A tryptophan near the end of the target chain, together with the methionine beside it, offered a nonpolar patch in a site made largely of loops. The target was a DUF4087 domain-containing protein from Nioella.

Target sequence: MTRIMLIALVAALPGAAMAETRCGWFTNPTPANVFLDDADGGWTLSAQGRGGVPGFDDAWASEGSPQEWVMMSPAGYGYGCACVEGDFDPVGSQEVREVRRYWHRPLAACAEDPALEERDLVPMWEGE

The starting design was a 92-residue minibinder: MTEAELYDYLERIIEDLQRQYEEVAGKSEGGPAETARALAEVLKTIADTTAMLEKVRDDPELSERARAQIVQHIGDSIDWVQAQLAALRARQ

Backbone model:
Amino acid sequence: MTRIMLIALVAALPGAAMAETRCGWFTNPTPANVFLDDADGGWTLSAQGRGGVPGFDDAWASEGSPQEWVMMSPAGYGYGCACVEGDFDPVGSQEVREVRRYWHRPLAACAEDPALEERDLVPMWEGE
Amino acid sequence: MTEAELYDYLERIIEDLQRQYEEVAGKSEGGPAETARALAEVLKTIADTTAMLEKVRDDPELSERARAQIVQHIGDSIDWVQAQLAALRARQ
């Protein structure tokens, strides 16, 4: 009696990059420069000369314009409140490796959070 | 430095950026559409920065926090324009 032994090779796939959610002030002060300013500091989502981190441009375009935004300039730069789900560098480089999701929050969510920097909520310019 | 001295200083920087823009734009006339778009963005950002400075200078109802925030945005915009003009010069 001949036994045929089938060896099943189980390949371990690399795990997905760790994702976490961070919430704070979503700040776009100038063209191409975009940050998330949370309790741990500023995280770069987009930088002039480099562009958006992987996934950010698509996530931002998909979510669309915030309904609550503090205009700091006539061109519409300023800040709002948002959350970002993605792969944040754990060593405090303020680098984001990937954005998976982005969504708006009411300004009050950031303004009432004692871990965040206080910011003025009165727009300096009206929209349009 | 007083607030008035700071605003006068920022105004001189912005006026110098406008002159630098005009020099770069003049040398780039007839260039690629990509360069023309970049120059248009620089000009718009200078105008936007000027409007921010006029706001902090002229609006008596701005809170101290709002003034500090818009002064920071003015600084960020100045740095942005300087970097863009440097990049445009390097492509010549």

Binder helix 2 lay against that patch, Met124 and Trp125, and the target loop from Met72 to Ala75. Helix 3 ran from the target's charged Glu118, Arg119 and Asp120 to its Pro29, Pro31 and Gln48. Each variant was made from, and compared with, the best binder so far, called the incumbent. All structures and changes in binding described here were computed, and none was measured.

## Variant 1: p.Trp80Phe

The mutation p.Trp80Phe left predicted binding essentially unchanged. On helix 3, phenylalanine kept the packing against target Thr30, Pro31 and Gln48 but lost tryptophan's hydrogen bond to the Pro31 backbone. The aromatic surface therefore seemed to matter more than that bond. The starting design remained the incumbent.

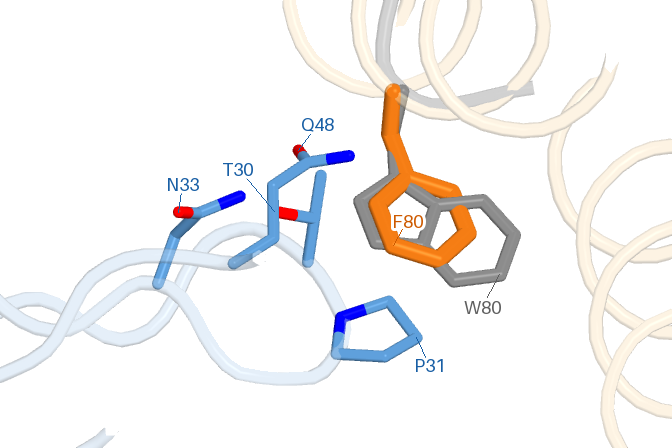
The p.Trp80Phe mutation, with the old side chain gray, the new one orange, and target Thr30, Pro31, Asn33 and Gln48 blue. These views use one predicted model apiece and draw its polar contacts as dashes; a bond that most other predictions lack is treated as absent in the text.

## Variant 2: p.Asp76Trp

With p.Asp76Trp, the design came out far ahead in the prediction. The helix 3 aspartate had only grazed target Pro29 and Thr30, whereas tryptophan rested against Pro29. Aromatic faces pack well on proline rings, which probably explained the gain. This variant became the incumbent.

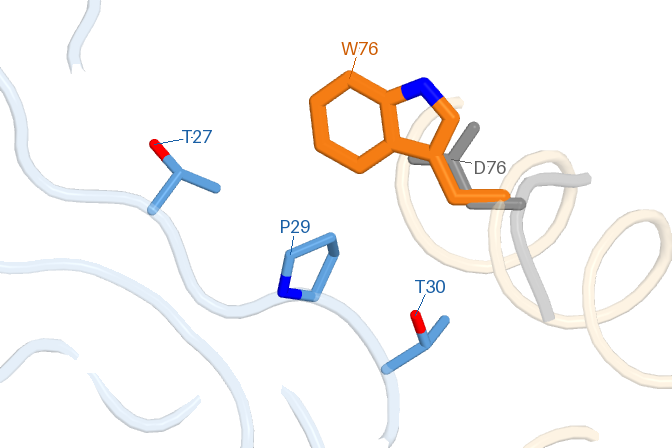
The p.Asp76Trp mutation beside target Thr27, Pro29 and Thr30.

## Variant 3: p.Asp48Ile and p.Gln69Tyr

Combining p.Asp48Ile and p.Gln69Tyr made predicted binding much weaker. Binder Asp48 had hydrogen-bonded to target Ser73 and the Ala75 backbone, and binder Gln69 to target Tyr79 and the Asp120 backbone. The variant could not be placed reliably, and neither mutation could be blamed alone.

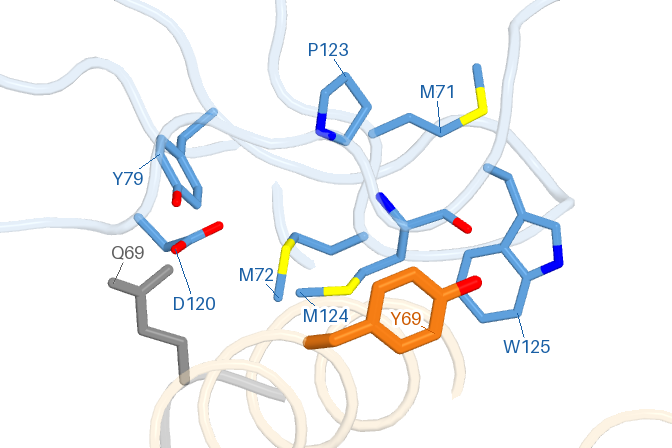
The p.Gln69Tyr mutation, overlaid on the earlier pose, near target Met72, Tyr79, Asp120 and Met124.

## Variant 4: p.Lys55Ala

The mutation p.Lys55Ala was computed to be highly unfavorable. From helix 2, lysine had lain against target Met124 and Trp125 and hydrogen-bonded to the Met124 backbone. Alanine was presumably too short for either role, although no dependable structure of the complex emerged.

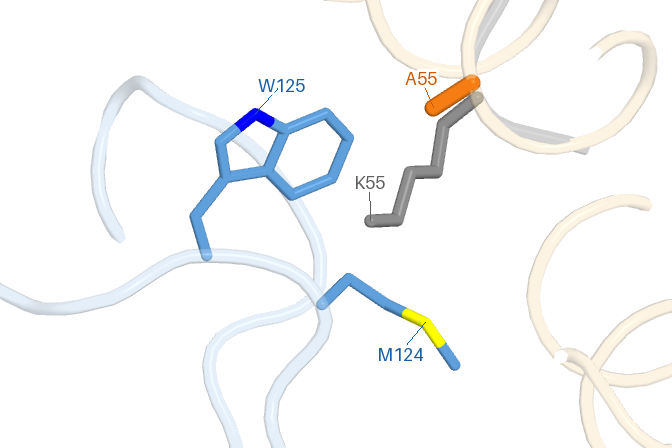
The p.Lys55Ala mutation, overlaid on the earlier pose, with target Met124 and Trp125.

## Variant 5: p.Ser77Asn and p.Arg91Ala

The pair p.Ser77Asn and p.Arg91Ala came out behind in the prediction. On helix 3, position 77 only skimmed the target before and after, and position 91 made no lasting contact. Packing on target Met72, Gly78 and Met124 was lost elsewhere, for no evident local reason.

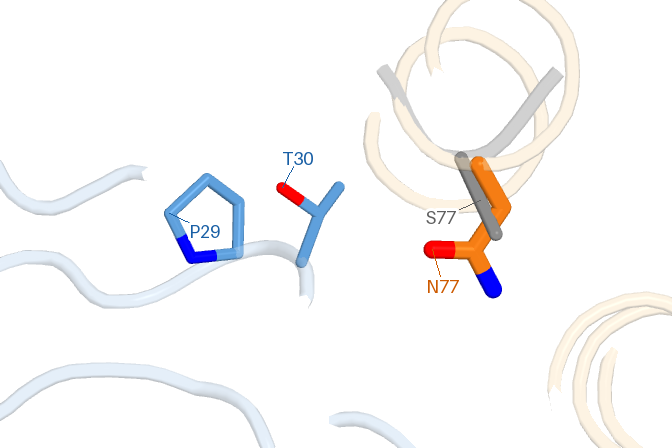
The p.Ser77Asn mutation near target Pro29 and Thr30.

## Variant 6: p.Glu41Ile

Predicted binding was greatly reduced by p.Glu41Ile. The helix 2 glutamate had packed against target Pro31, which isoleucine scarcely reached, suggesting that side-chain length mattered here. Farther away, binder Gln69 lost its contact with target Arg119, and binder Gln84 its hydrogen bond to target Gln48.

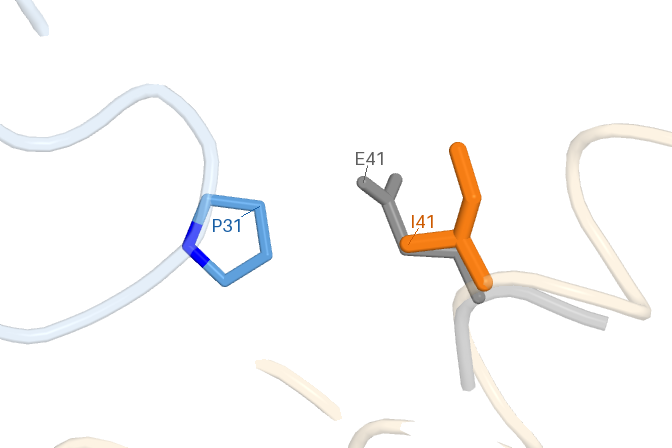
The p.Glu41Ile mutation beside target Pro31.

## Variant 7: p.Asp48Phe and p.His73Ile

A variant carrying p.Asp48Phe and p.His73Ile was much less likely to bind, by the model. The binder sat differently, and its position 48 lost hold of target Ser73 and Ala75. Its His73 had met target Pro29, Met72 and Gly78, whereas Ile73 lay on Asn33 and Phe35. Added hydrophobicity alone was apparently not enough.

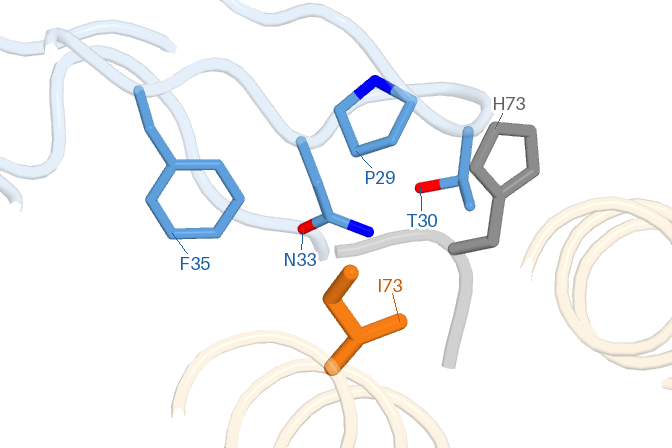
The p.His73Ile mutation, with the old binder overlaid on the new pose, near target Pro29, Thr30, Asn33 and Phe35.

## Variant 8: p.Asp48Met and p.His73Phe

Together, p.Asp48Met and p.His73Phe improved predicted binding. On helix 2, Met48 traded aspartate's hydrogen bonds for packing along target Ser73, Pro74, Ala75 and Tyr77. On helix 3, Phe73 kept histidine's partners and added target Thr27 and Tyr79, although binder Met52 lost touch with target Met72.

A flexible methionine plausibly followed the loop's contour while the larger ring covered more nonpolar surface, but their contributions were not separated. Both joined Trp76 in the new incumbent.

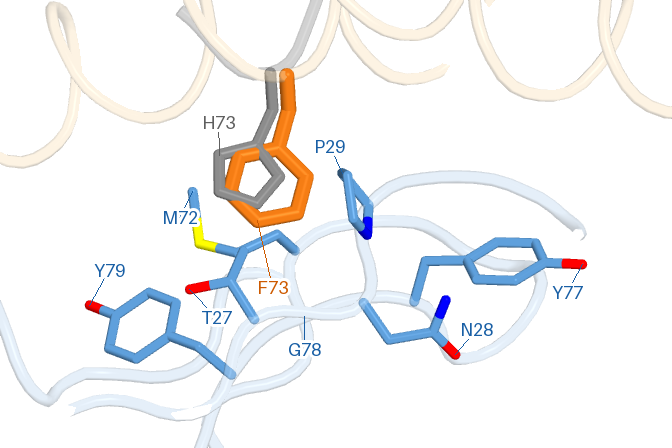
The p.His73Phe mutation among target Thr27, Pro29, Met72, Gly78 and Tyr79.

## Variant 9: p.Met52His

After p.Met52His, predicted binding was far weaker. The helix 2 methionine had nestled against target Ser73 and Trp125. A stiffer, more polar histidine may have suited that surface poorly, but its placement was too uncertain to tell.

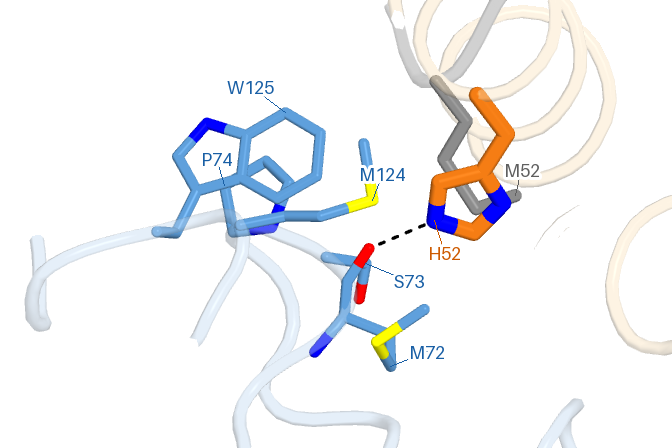
The p.Met52His mutation near target Met72, Ser73 and Trp125.

## Variant 10: p.Arg65Met and p.Ala66Val

The mutations p.Arg65Met and p.Ala66Val were jointly computed to be very unfavorable. Early in helix 3, Met65 still lay along target Glu118, Arg119 and Asp120 but lacked arginine's salt bridge to Glu118. Binder Val66 gained contact with target Met124, while binder Ser63 lost its hydrogen bond to target Asp120. Extra packing seemingly could not replace polar pairing at this charged loop.

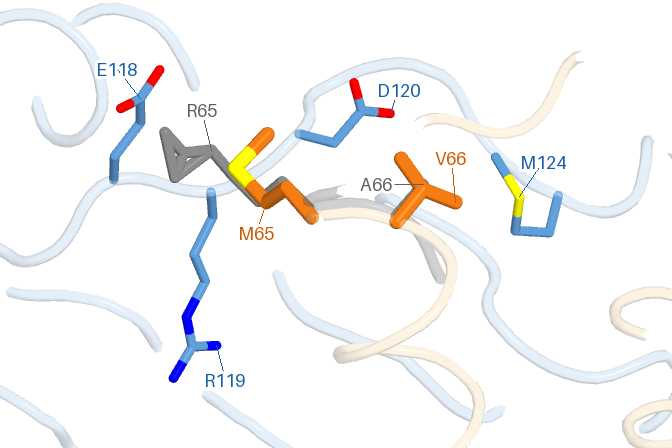
The p.Arg65Met and p.Ala66Val mutations with target Glu118, Arg119, Asp120 and Met124.

## Variant 11: p.Met48Ser and p.Phe73Val

With p.Met48Ser and p.Phe73Val, the design fell far behind in the prediction. No trustworthy binding arrangement was found. Both side chains had shrunk, probably giving up packing around target Pro74 and Tyr77 on one side and Pro29 and Tyr79 on the other.

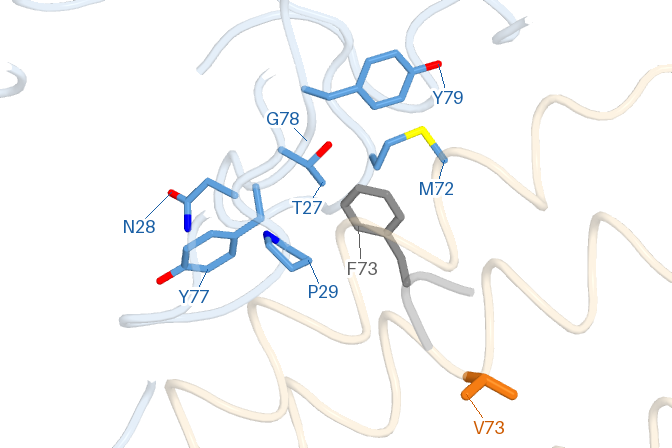
The p.Phe73Val mutation, overlaid on the earlier pose, among target Thr27, Pro29, Met72 and Tyr79.

## Variant 12: p.Ile70Met and p.Phe73Val

Pairing p.Ile70Met with p.Phe73Val sharply reduced predicted binding. Binder Ile70 had touched target Met72 and Met124, one helical turn from the binder's Phe73. The new contacts could not be established. Loss of the ring was a plausible cause, though the methionine could also have contributed.

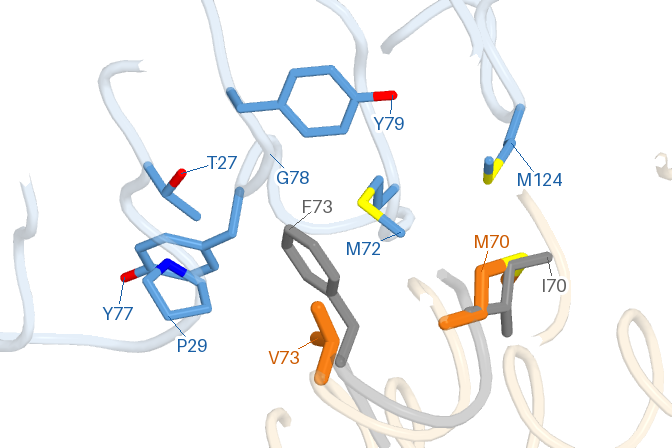
The p.Ile70Met and p.Phe73Val mutations near target Pro29, Met72, Tyr79 and Met124.

## Variant 13: p.Ala51Phe and p.Lys55Arg

By the model, p.Ala51Phe with p.Lys55Arg made binding much less likely. On helix 2, Ala51 had sat against target Pro74, and Lys55 against target Met124 and Trp125. Either bulkier replacement might have crowded the interface, but the variant's position remained unresolved.

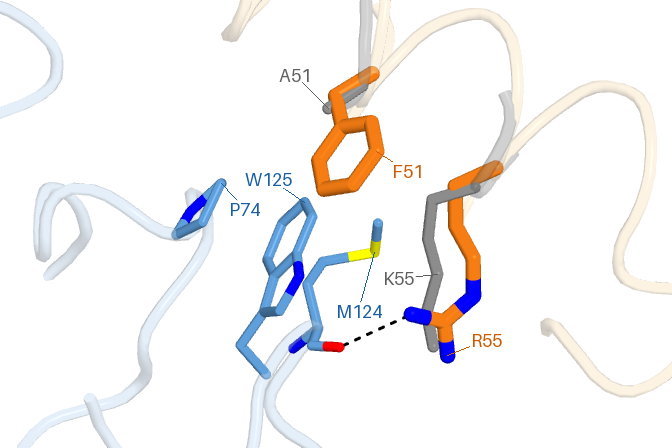
The p.Ala51Phe and p.Lys55Arg mutations with target Pro74, Met124 and Trp125.

## Variant 14: p.Glu41Val and p.Ala51Ile

Predicted binding was much weaker with p.Glu41Val and p.Ala51Ile. The original residues had rested on target Pro31 and Pro74, respectively. Valine may have been too short or isoleucine too bulky, and both are poorer helix formers, but there was no reliable complex to distinguish these explanations.

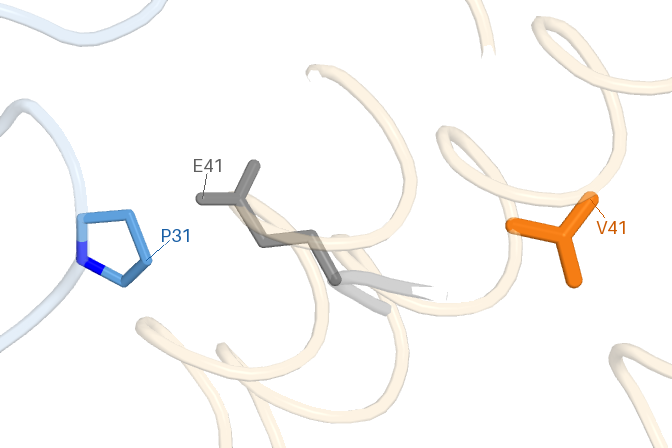
The p.Glu41Val mutation, overlaid on the earlier pose, beside target Pro31.

## Variant 15: p.Gln69Val

The single mutation p.Gln69Val came out far behind in the prediction. Glutamine had hydrogen-bonded to target Tyr79 and the Asp120 backbone while packing against Arg119 and Asp120. Valine touched only target Met72, suggesting that this helix 3 position needed both reach and a polar tip.

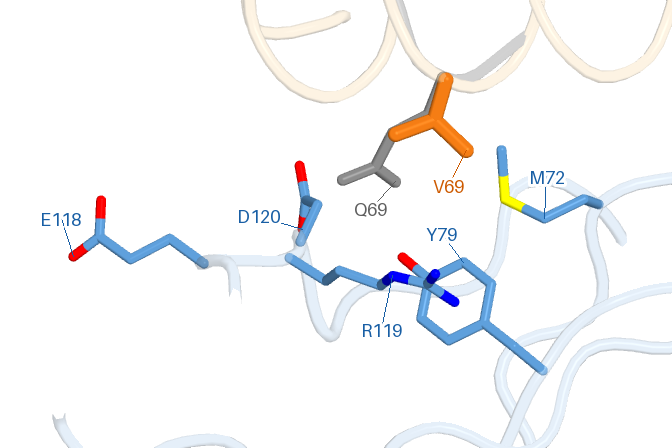
The p.Gln69Val mutation among target Met72, Tyr79, Arg119 and Asp120.

## Variant 16: p.Phe73Val and p.Ala83Ile

The combination of p.Phe73Val and p.Ala83Ile was computed to be strongly unfavorable. The binder found no convincing placement. Its Ala83 had merely brushed target Gln48, so removing the well-packed binder Phe73 seemed the likelier cause, although that mutation was never tested alone.

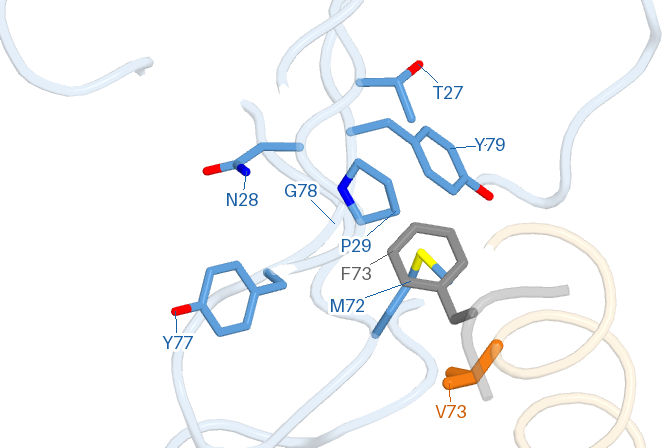
The p.Phe73Val mutation with target Thr27, Pro29, Met72, Gly78 and Tyr79.

## Variant 17: p.Lys44Leu

The mutation p.Lys44Leu greatly reduced predicted binding. Neither residue at this helix 2 position touched the target consistently. Binder Met48 lost its packing on target Ser73, but the contacts did not explain so large an effect.

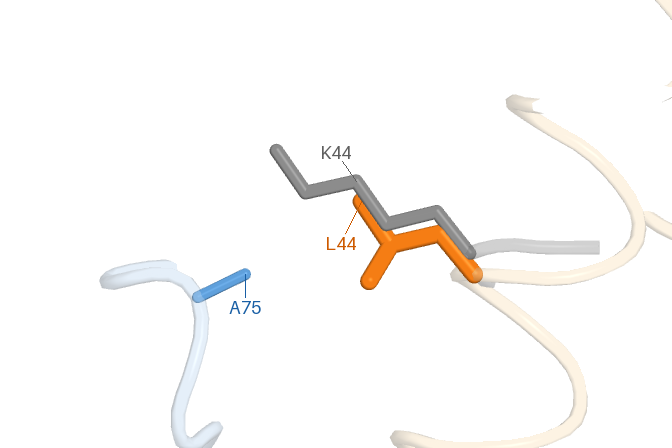
The p.Lys44Leu mutation near target Ala75.

## The final design and the target's preferences

The best design was variant 8, which carried p.Asp48Met, p.His73Phe and p.Asp76Trp. Its predicted binding was far stronger than that of the starting design, and its interface was modelled with confidence.

Final sequence: MTEAELYDYLERIIEDLQRQYEEVAGKSEGGPAETARALAEVLKTIAMTTAMLEKVRDDPELSERARAQIVQFIGWSIDWVQAQLAALRARQ

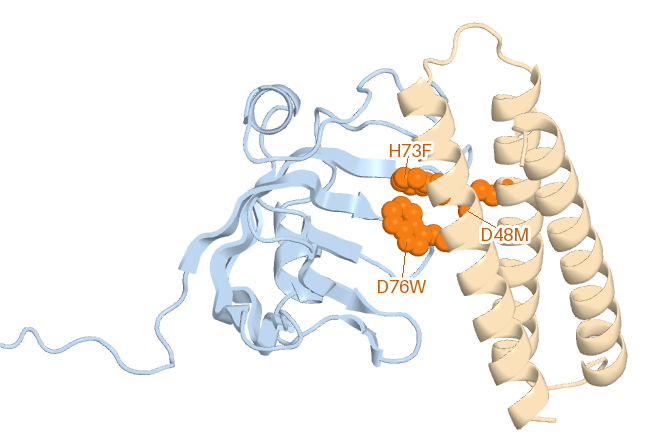
The final complex, with the target pale blue, the binder pale orange, and side chains differing from the start as orange spheres.

The predictions favored a row of aromatic side chains on binder helix 3: Phe73 among target Pro29, Met72 and Tyr79, Trp76 on target Thr27 and Pro29, and tryptophan or phenylalanine at position 80 against target Pro31. Only Trp76 had its benefit isolated. On helix 2 they favored flexible Met48, in company with Phe73, and small Ala51 beside target Pro74, with binder Met52 and Lys55 against target Trp125.

They also favored keeping long polar residues on the binder: Glu41 reaching target Pro31, Arg65 pairing with target Glu118, and Gln69 bridging target Tyr79 and Asp120. The changes to avoid, by the model, were shortening binder position 41, 55 or 69 and introducing His52 or Leu44. Paired mutations also argued, less directly, against bulk at position 51, loss of the charge at 65 and loss of the ring at 73.